Nanobody variants against an Actinomycetes acylphosphatase

The target is an acylphosphatase from Actinomycetes. The site spans a largely acidic helical surface and the neighbouring strands and loops, and the binder is a 122-residue nanobody.

Target sequence: MSDTEPADLAASPVRLTAWVHGHVQGVGFRWATRTKALDFGLVGFASNYPDGRVLVVAEGREDATDALLAWLRSGDTPGRVDTVVDSVTGPRGGYDGFDTR

Starting design: QVQLVETGGGLVQPGGSLRLSCTASGYTSRFHEMNWVRQAPGKGLEWLSGISRSGMYKYYVDSVKGRFTISRDNAKNTLYLQMNSLQPDDTAVYFCARGAAPLKGLGGFDYWGQGTQVTVSS

Structure prediction before any mutation:
């Protein structure tokens, strides 16, 4: 990426929505997800749901959302991820950092 | 309407190369993982390769690693398969398919192209 071109985020931002199933609550998963997302330059949130799932919403570059999804599926997360059900759409905006909820 | 159209098949001698293309329409290509699958004469479907939405992560079945390269150009809604060192047992109809690679089997693919024939013979 050269100094004379728009940032990659501005060129093709996306929104990853990922429902994470497994033993993923009470194990540091949301905090680790935040750390990874920020390392990749993503904004959004990770939120526990009463049924034991975690919802991860991440917005930013296409390659950054690919990297976060690869990590969620890698076996390297806290706890145990059994399945990730995901989709990608255009971004909605309105995020400044990456929250745990 | 989602449509996937493969091109680039043909007849090639052993050791030769072909590049397949798959052009997508009716959806935003960069939102979807894509795959190549083949069917040899009289055999079932065999998943070969998959690629992440951005193109950063690429996956291959062991039998084609080092010979085949998957890529995509999201600006053109086009998926590619570069096939080198082709051998007669690579003869098959080659399909592109939309869906998550490769962990969920072939039933997880929701749209398929019509296929393009590749024939490797001397």
């Amino acid at each position: 990426m050269s100094d004379t071109e728009p940032a990659d985020l501005a060129a093709s931002p996306v929104r990853l929505t990922a429902w994470v199933h497994g033993h993923v609550q009470g194990v540091g998963f949301r905090w680790a997800t935040r750390t990874k997302a920020l390392d990749f330059g993503l904004v959004g949130f990770a939120s526990n749901y009463p049924d034991g799932r975690v919802l991860v919403v991440a917005e930013g570059r296409e390659d950054a959302t690919d990297a976060l999804l690869a990590w969620l599926r890698s076996g390297d997360t806290p706890g145990r991820v059994d399945t990730v059900v995901d989709s990608v759409t255009g971004p909605r905006g309105g995020y400044d950092g990456f929250d745990t909820r | 309407q989602v449509q996937l159209v493969e091109t680039g098949g043909g007849l090639v001698q052993p050791g030769g190369s072909l590049r397949l293309s798959c052009t997508a329409s009716g959806y935003t290509s960069r939102f979807h993982e894509m795959n190549w699958v083949r069917q040899a004469p009289g055999k079932g479907l065999e998943w070969l390769s998959g690629i992440s939405r951005s193109g950063m992560y690429k996956y291959y079945v062991d039998s084609v690693k080092g010979r085949f390269t998957i890529s995509r150009d999201n600006a053109k809604n086009t998926l590619y398969l570069q096939m080198n060192s082709l051998q007669p047992d690579d003869t098959a109809v080659y399909f592109c398919a939309r869906g998550a690679a490769p962990l969920k089997g072939l039933g997880g693919f929701d749209y398929w192209g019509q296929g393009t024939q590749v024939t490797v013979s001397s």

All structures here are computed, and each edit's effect is inferred from the predicted interface rather than measured. Numbering runs sequentially along each chain, without an antibody scheme.

At the start, the binder's CDR1 places R30 against target E62 and F31 against the strands, while E33 pairs with target R73. In CDR2, R53 reaches target D86, and S52, S54, M56 and Y57 line the target's helix from E62 to A70. Each step edits the best design so far.

1. Is Y57T something I'd regret ordering, going by predicted binding? Prediction: Probably; modelled binding gets far worse. Binder Y57 lies across target D66, A67 and A70, and with threonine there the nanobody has no reliable placement. Two alanines offer a flat patch for a ring, which a short, branched side chain probably cannot cover.

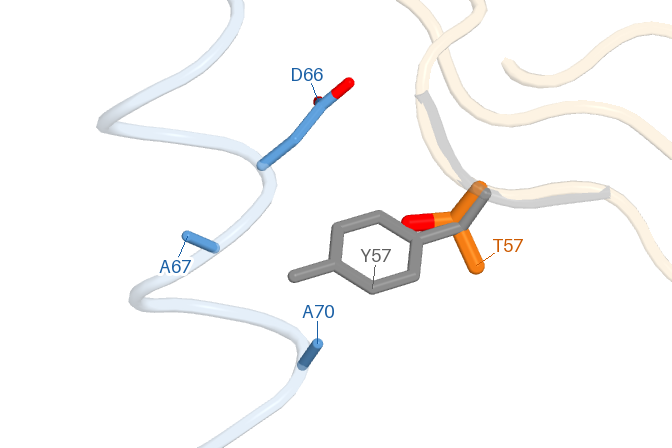
Y57T overlaid on the earlier pose, with the old side chain gray, the new one orange and target D66, A67 and A70 blue. Each close-up shows one of several predicted models, with close polar atoms joined by dashes; the description keeps to bonds found in a majority of the models.

2. I only have budget for variants predicted to improve binding. Does S52R with M56K qualify? Prediction: It doesn't; computed binding drops sharply. Binder S52 hydrogen-bonds to target D66 and binder M56 rests on target D63, whereas the variant's contacts are uncertain. Positive charges might seem suited to these aspartates, but arginine may crowd the space that serine fills.

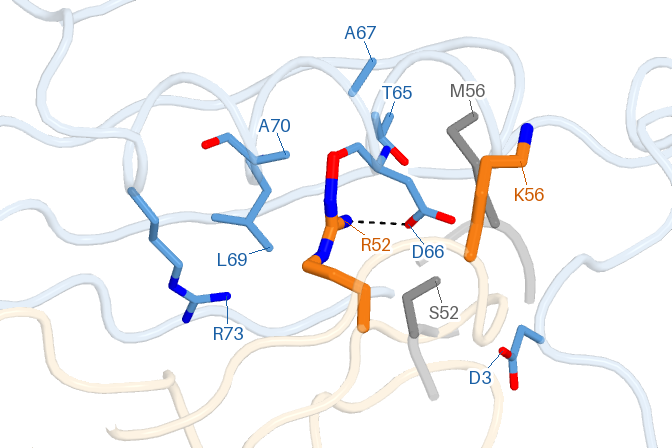
S52R and M56K near target D66, A67, L69, A70 and R73.

3. Claim: the F109L variant is a better predicted binder than the best design so far. Agree or disagree? Prediction: Agree, it is expected to bind better. Neither phenylalanine nor leucine at this CDR3 position keeps a contact with the target, so the contacts do not explain the gain. F109L is carried forward.

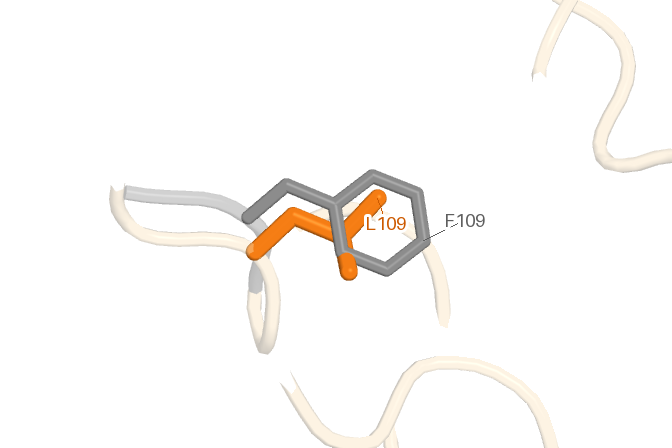
F109L, with no target residue near enough to draw.

4. Is the variant with P102A and G108N modelled to bind less well than the best design so far? Prediction: No, its modelled binding is better. Neither CDR3 position steadily touches the target, before or after. Elsewhere, binder R30 loses a hydrogen bond to the target's S12 backbone, and binder E33 loses both its salt bridge to target R73 and its closeness to target D86. Less repulsion between acids or altered loop flexibility may help, but neither edit can be singled out. Both are kept.

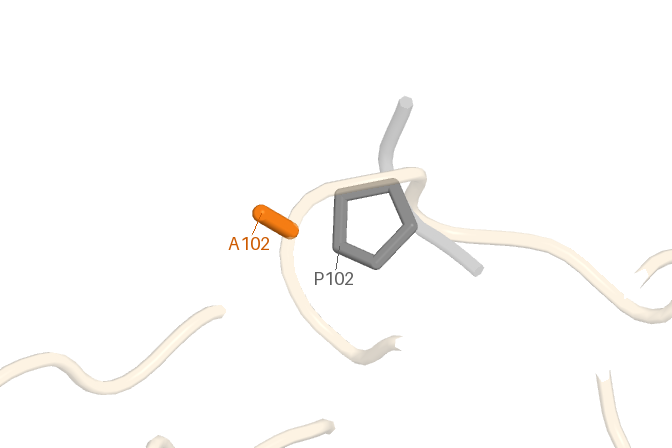
P102A, with no target residue within drawing range.

5. Claim: the variant with F31L and S52Y and the best design so far have about equal predicted binding. True or false? Prediction: True, they are computed to bind about equally. Binder F31 covers target V14, V88 and T89, while leucine reaches only V88. Binder Y52 trades serine's hydrogen bond to target D66 for one to R73, and lies against D66, L69, A70 and R73. The nanobody shifts: its E33 returns to target R73 and D86, and its R30 stops packing against target E62. Gains on the helix may offset losses on the strands. Neither edit is kept.

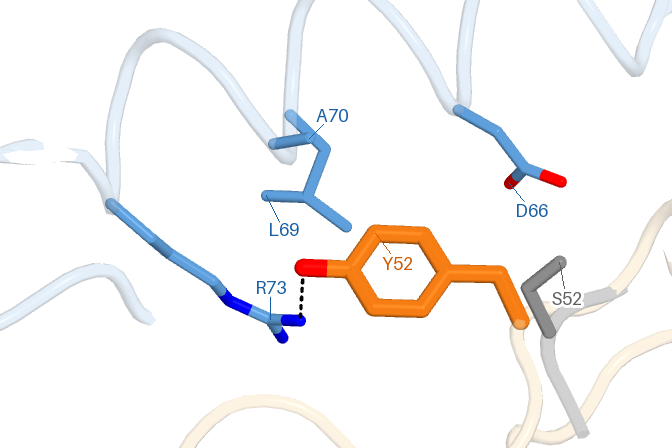
S52Y beside target D66, L69, A70 and R73.

6. Would I regret ordering R30Y with S54E, judging by modelled binding? Prediction: Probably; binding is expected to be much weaker. Binder R30 forms a salt bridge with target E62, and binder S54 sits against target E62 and D63 while hydrogen-bonding to D66. The variant finds no convincing fit. Removing a positive charge and pushing glutamate among acids could each be responsible.

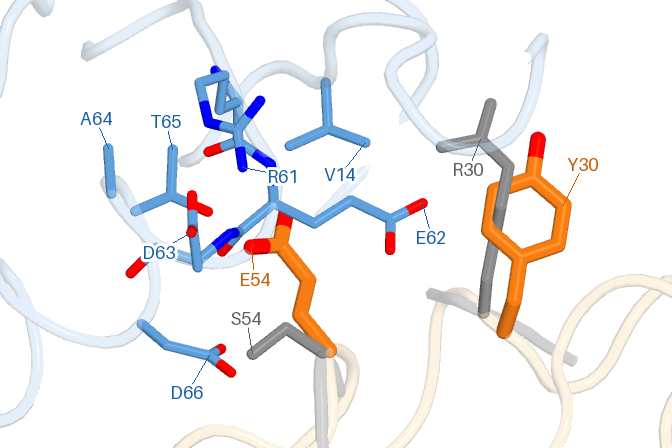
S54E and R30Y on the earlier pose, near target V14, E62, D63 and D66.

7. My budget covers only predicted gains in binding. Does R30M with S52Y qualify? Prediction: It doesn't; modelled binding falls steeply. Methionine cannot replace binder R30's salt bridge to target E62, and tyrosine displaces the serine that bonds to target D66. The new contacts are unresolved. Since S52Y is tolerated in step 5, R30M is the likelier cause, although that step also includes F31L.

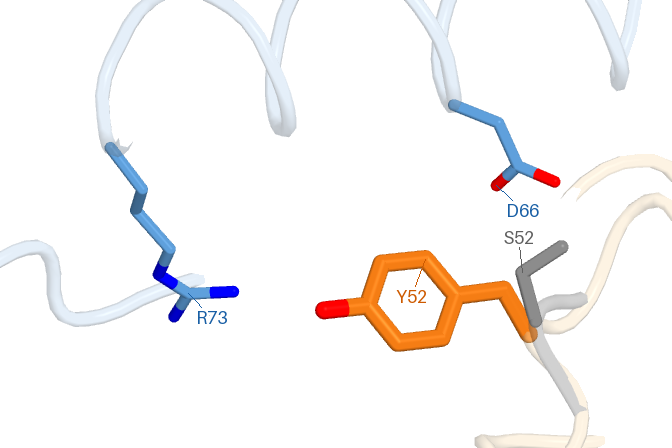
S52Y on the earlier pose, with target D66 and R73.

8. Claim: S54T with G55Y gives a better predicted binder than the best design so far. Agree or disagree? Prediction: Disagree; computed binding is far worse. Binder S54 holds target D66 through both backbone and side chain, and binder G55 just grazes it. The variant has no dependable pose. Threonine keeps a hydroxyl, but this CDR2 turn may lack room for extra bulk or need glycine's flexibility.

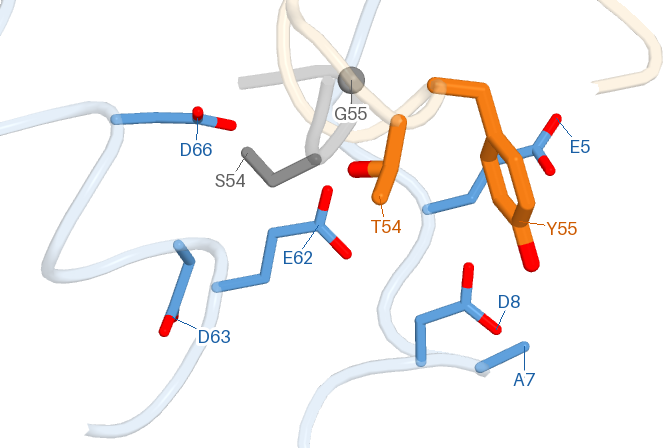
S54T and G55Y with target E5, A7, D8, E62, D63 and D66.

9. Is the Y57Q variant expected to bind less well than the best design so far? Prediction: Yes, far less well in the model. Tyrosine's packing against target D66, A67 and A70 gives way to an uncertain arrangement. Glutamine is longer than the threonine of step 1 and also fails, suggesting that this patch needs a broad ring more than reach alone.

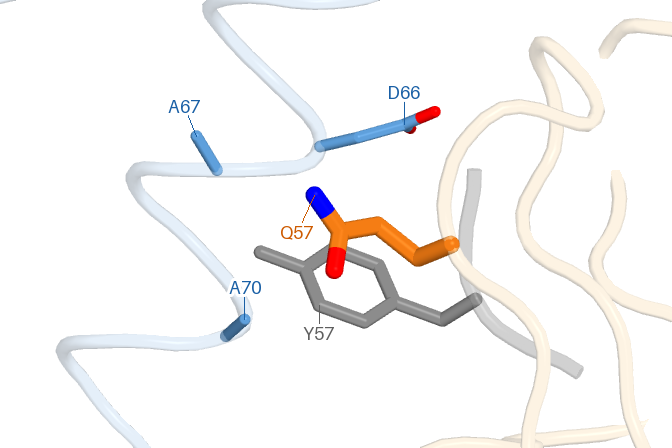
Y57Q beside target D66, A67 and A70.

10. Claim: F31S with Y57F leaves predicted binding about equal to that of the best design so far. True or false? Prediction: False; the variant is modelled to bind much worse. Binder F31 covers the target's strands and binder Y57 its helix, but the variant cannot be placed reliably. Phenylalanine preserves the ring at 57, so losing the ring at 31 is a plausible cause, though tyrosine's hydroxyl may matter too.

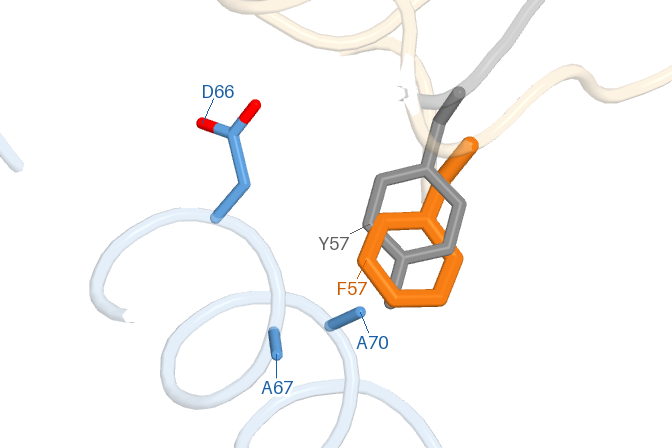
Y57F beside target D66, A67 and A70.

11. Is S52N with M56N an order I'd regret, as far as computed binding goes? Prediction: Probably; predicted binding weakens greatly. The original side chains hydrogen-bond to target D66 and lean on target D63, respectively, and no trustworthy contacts emerge for their replacements. Asparagine may have unsuitable bonding geometry at 52, too little nonpolar surface at 56, or both.

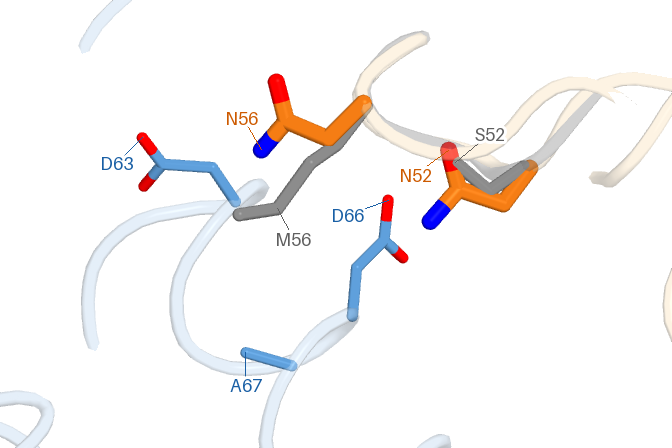
M56N and S52N on the earlier pose, near target D63, D66 and A67.

12. I can only pay for variants expected to bind better. Does F31Y with M56G qualify? Prediction: It doesn't; computed binding goes far down. Tyrosine retains the ring that meets target V14, V88 and T89, while glycine removes the side chain resting on target D63. The resulting pose is uncertain. Lost packing and a looser CDR2 could explain this, but the edits are not separated here.

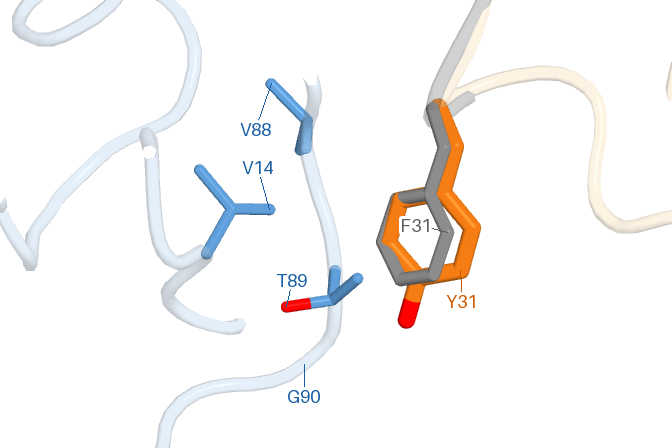
F31Y on the earlier pose, with target V14, V88, T89 and G90.

13. Claim: S54R with Y57R beats the best design so far in modelled binding. Agree or disagree? Prediction: Disagree; it is expected to bind far worse. The edits replace the serine bonded to target D66 and the ring over target A67 and A70, leaving no clear docking arrangement. As in step 2, adding positive charge near the acidic helix apparently cannot make up for altered shape.

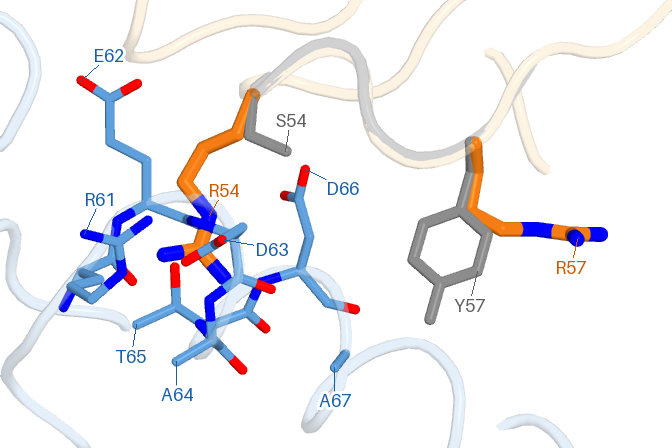
Y57R and S54R on the earlier pose, along target R61 to A67.

14. Is the variant with F31Y and R53Y predicted to bind less well than the best design so far? Prediction: Yes, computed binding is much poorer. Binder R53 forms a salt bridge with target D86 and, like binder F31, touches target V88. Where the tyrosines would sit is unclear. Tyrosine cannot supply that ion pair, which may account for the loss.

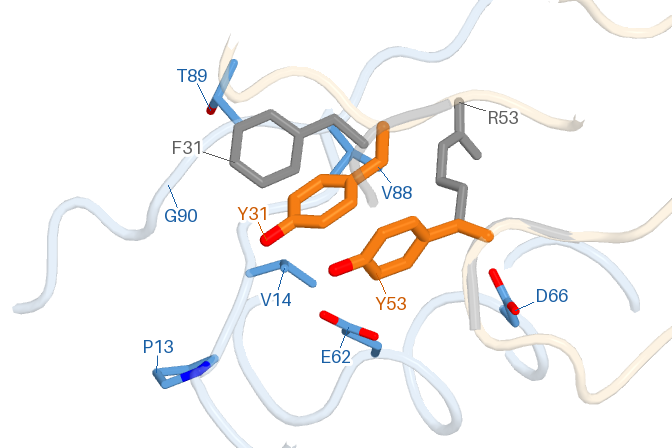
F31Y and R53Y on the earlier pose, near target V14, E62, D66, V88 and T89.

15. Claim: the variant with R30K and R53K is modelled to bind about as well as the best design so far. True or false? Prediction: False; its predicted binding is far worse. The binder's arginines pair with target E62 and D86, respectively, while the lysines yield no reliable complex. Charge is preserved, so at least one position probably depends on arginine's reach or its flat, hydrogen-bonding guanidinium group.

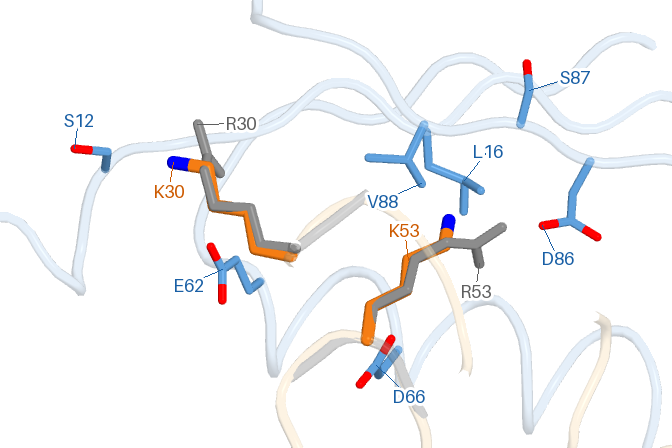
R53K and R30K on the earlier pose, near target S12, E62, D86 and V88.

16. Would I regret ordering F31Y with A102Y, going by expected binding? Prediction: No, modelled binding improves. Binder Y31 keeps the packing against target V14, V88 and T89 and adds a hydrogen bond to the G90 backbone. Where binder A102 has no lasting contact, Y102 rests against target R73 and hydrogen-bonds to it. Binder R30 also regains its bond to the target's S12 backbone. Either tyrosine may contribute, and both are carried forward. This points toward M56G and R53Y as the trouble in steps 12 and 14.

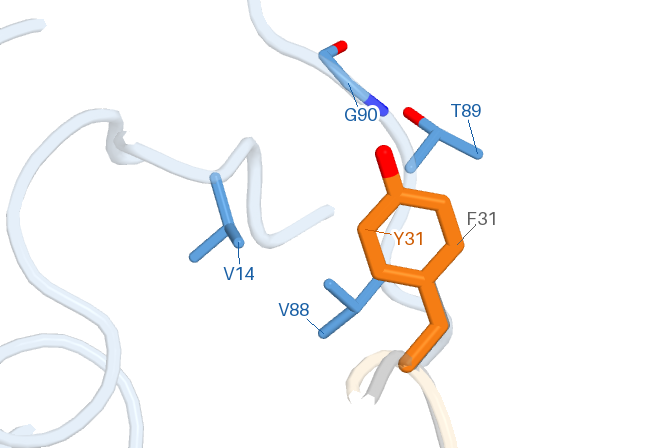
F31Y beside target V14, V88, T89 and G90.

17. I only have budget for predicted improvements in binding. Does R30S with Y102A qualify? Prediction: It doesn't; expected binding drops a long way. The edits strip away the binder side chains that engage target E62 and R73, and the variant's placement is doubtful. Losing holds at both ends of the helical patch is a plausible reason, with each edit's share unknown.

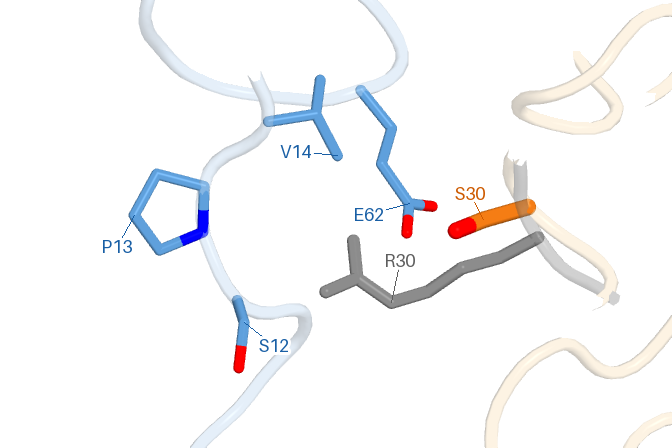
R30S on the earlier pose, with target S12, P13, V14 and E62.

18. Is the variant with R30S alone computed to bind less well than the best design so far? Prediction: Yes, its modelled binding is far weaker. Binder R30 packs and pairs with target E62 and bonds to the target's S12 backbone. With short, neutral serine, no credible pose remains even though binder Y102 is present, suggesting that R30 is an anchor.

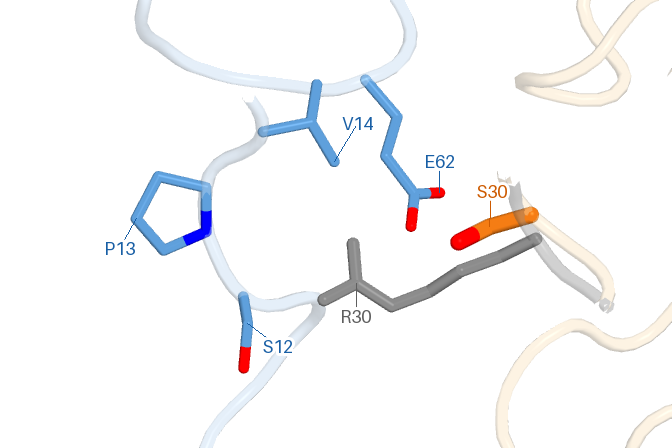
R30S overlaid on the earlier pose, near target S12, P13, V14 and E62.

19. Is the variant with S54R and Y102E expected to bind less well than the best design so far? Prediction: Yes, predicted binding is far worse. Binder S54 fits against target E62, D63 and D66, and binder Y102 against target R73, but neither replacement can be located with confidence. Although both new charges look complementary, arginine may be too large at 54, and glutamate lacks tyrosine's packing face.

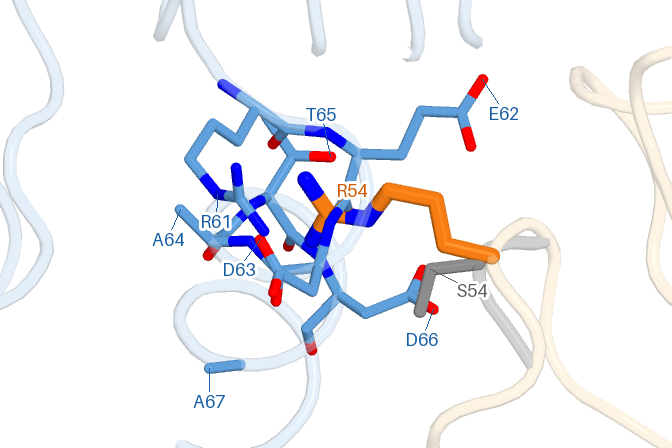
S54R on the earlier pose, along target R61 to A67.

The best design overall comes from step 16 and differs from the start by F31Y, P102Y, G108N and F109L. Its predicted binding is far better than the starting design's, and its interface is modelled with moderate confidence.

Final design: QVQLVETGGGLVQPGGSLRLSCTASGYTSRYHEMNWVRQAPGKGLEWLSGISRSGMYKYYVDSVKGRFTISRDNAKNTLYLQMNSLQPDDTAVYFCARGAAYLKGLGNLDYWGQGTQVTVSS

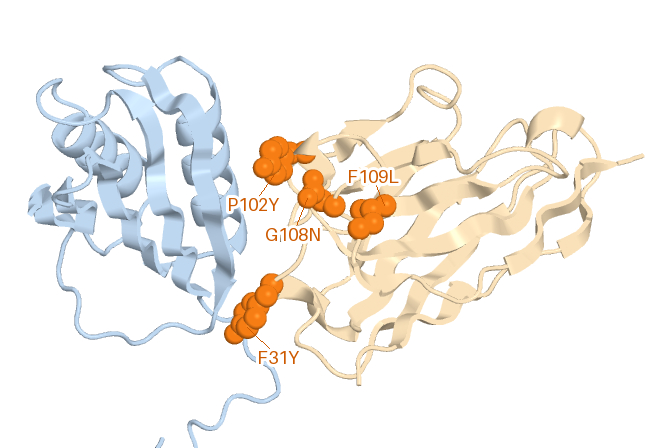
The whole final complex, with the target pale blue, the binder pale orange and side chains that differ from the start as orange spheres.

On the target's strands and loops, the predictions favor an aromatic ring at binder position 31, where tyrosine also reaches the target's G90 backbone, and arginine at 53 opposite target D86. Along the helix, they favor arginine at 30 for target E62, small serines at 52 and 54 for target D66, methionine at 56 against target D63, and tyrosine at 57 over target A67 and A70. Binder Y102 engages target R73, and the binder's framework residue N74 hydrogen-bonds to target E62. Leucine at 109 is favored without a steady contact, and N108 is retained from a paired edit.

The evidence for the contact positions is firmest at binder R30 and Y57, where single edits cause large predicted losses. The others rest on paired edits, and position 52 accepts tyrosine in one pairing. The predictions argue against shrinking R30 or Y57, enlarging the turn at 54 and 55, swapping both arginines for lysine, or adding charge at the expense of a close fit.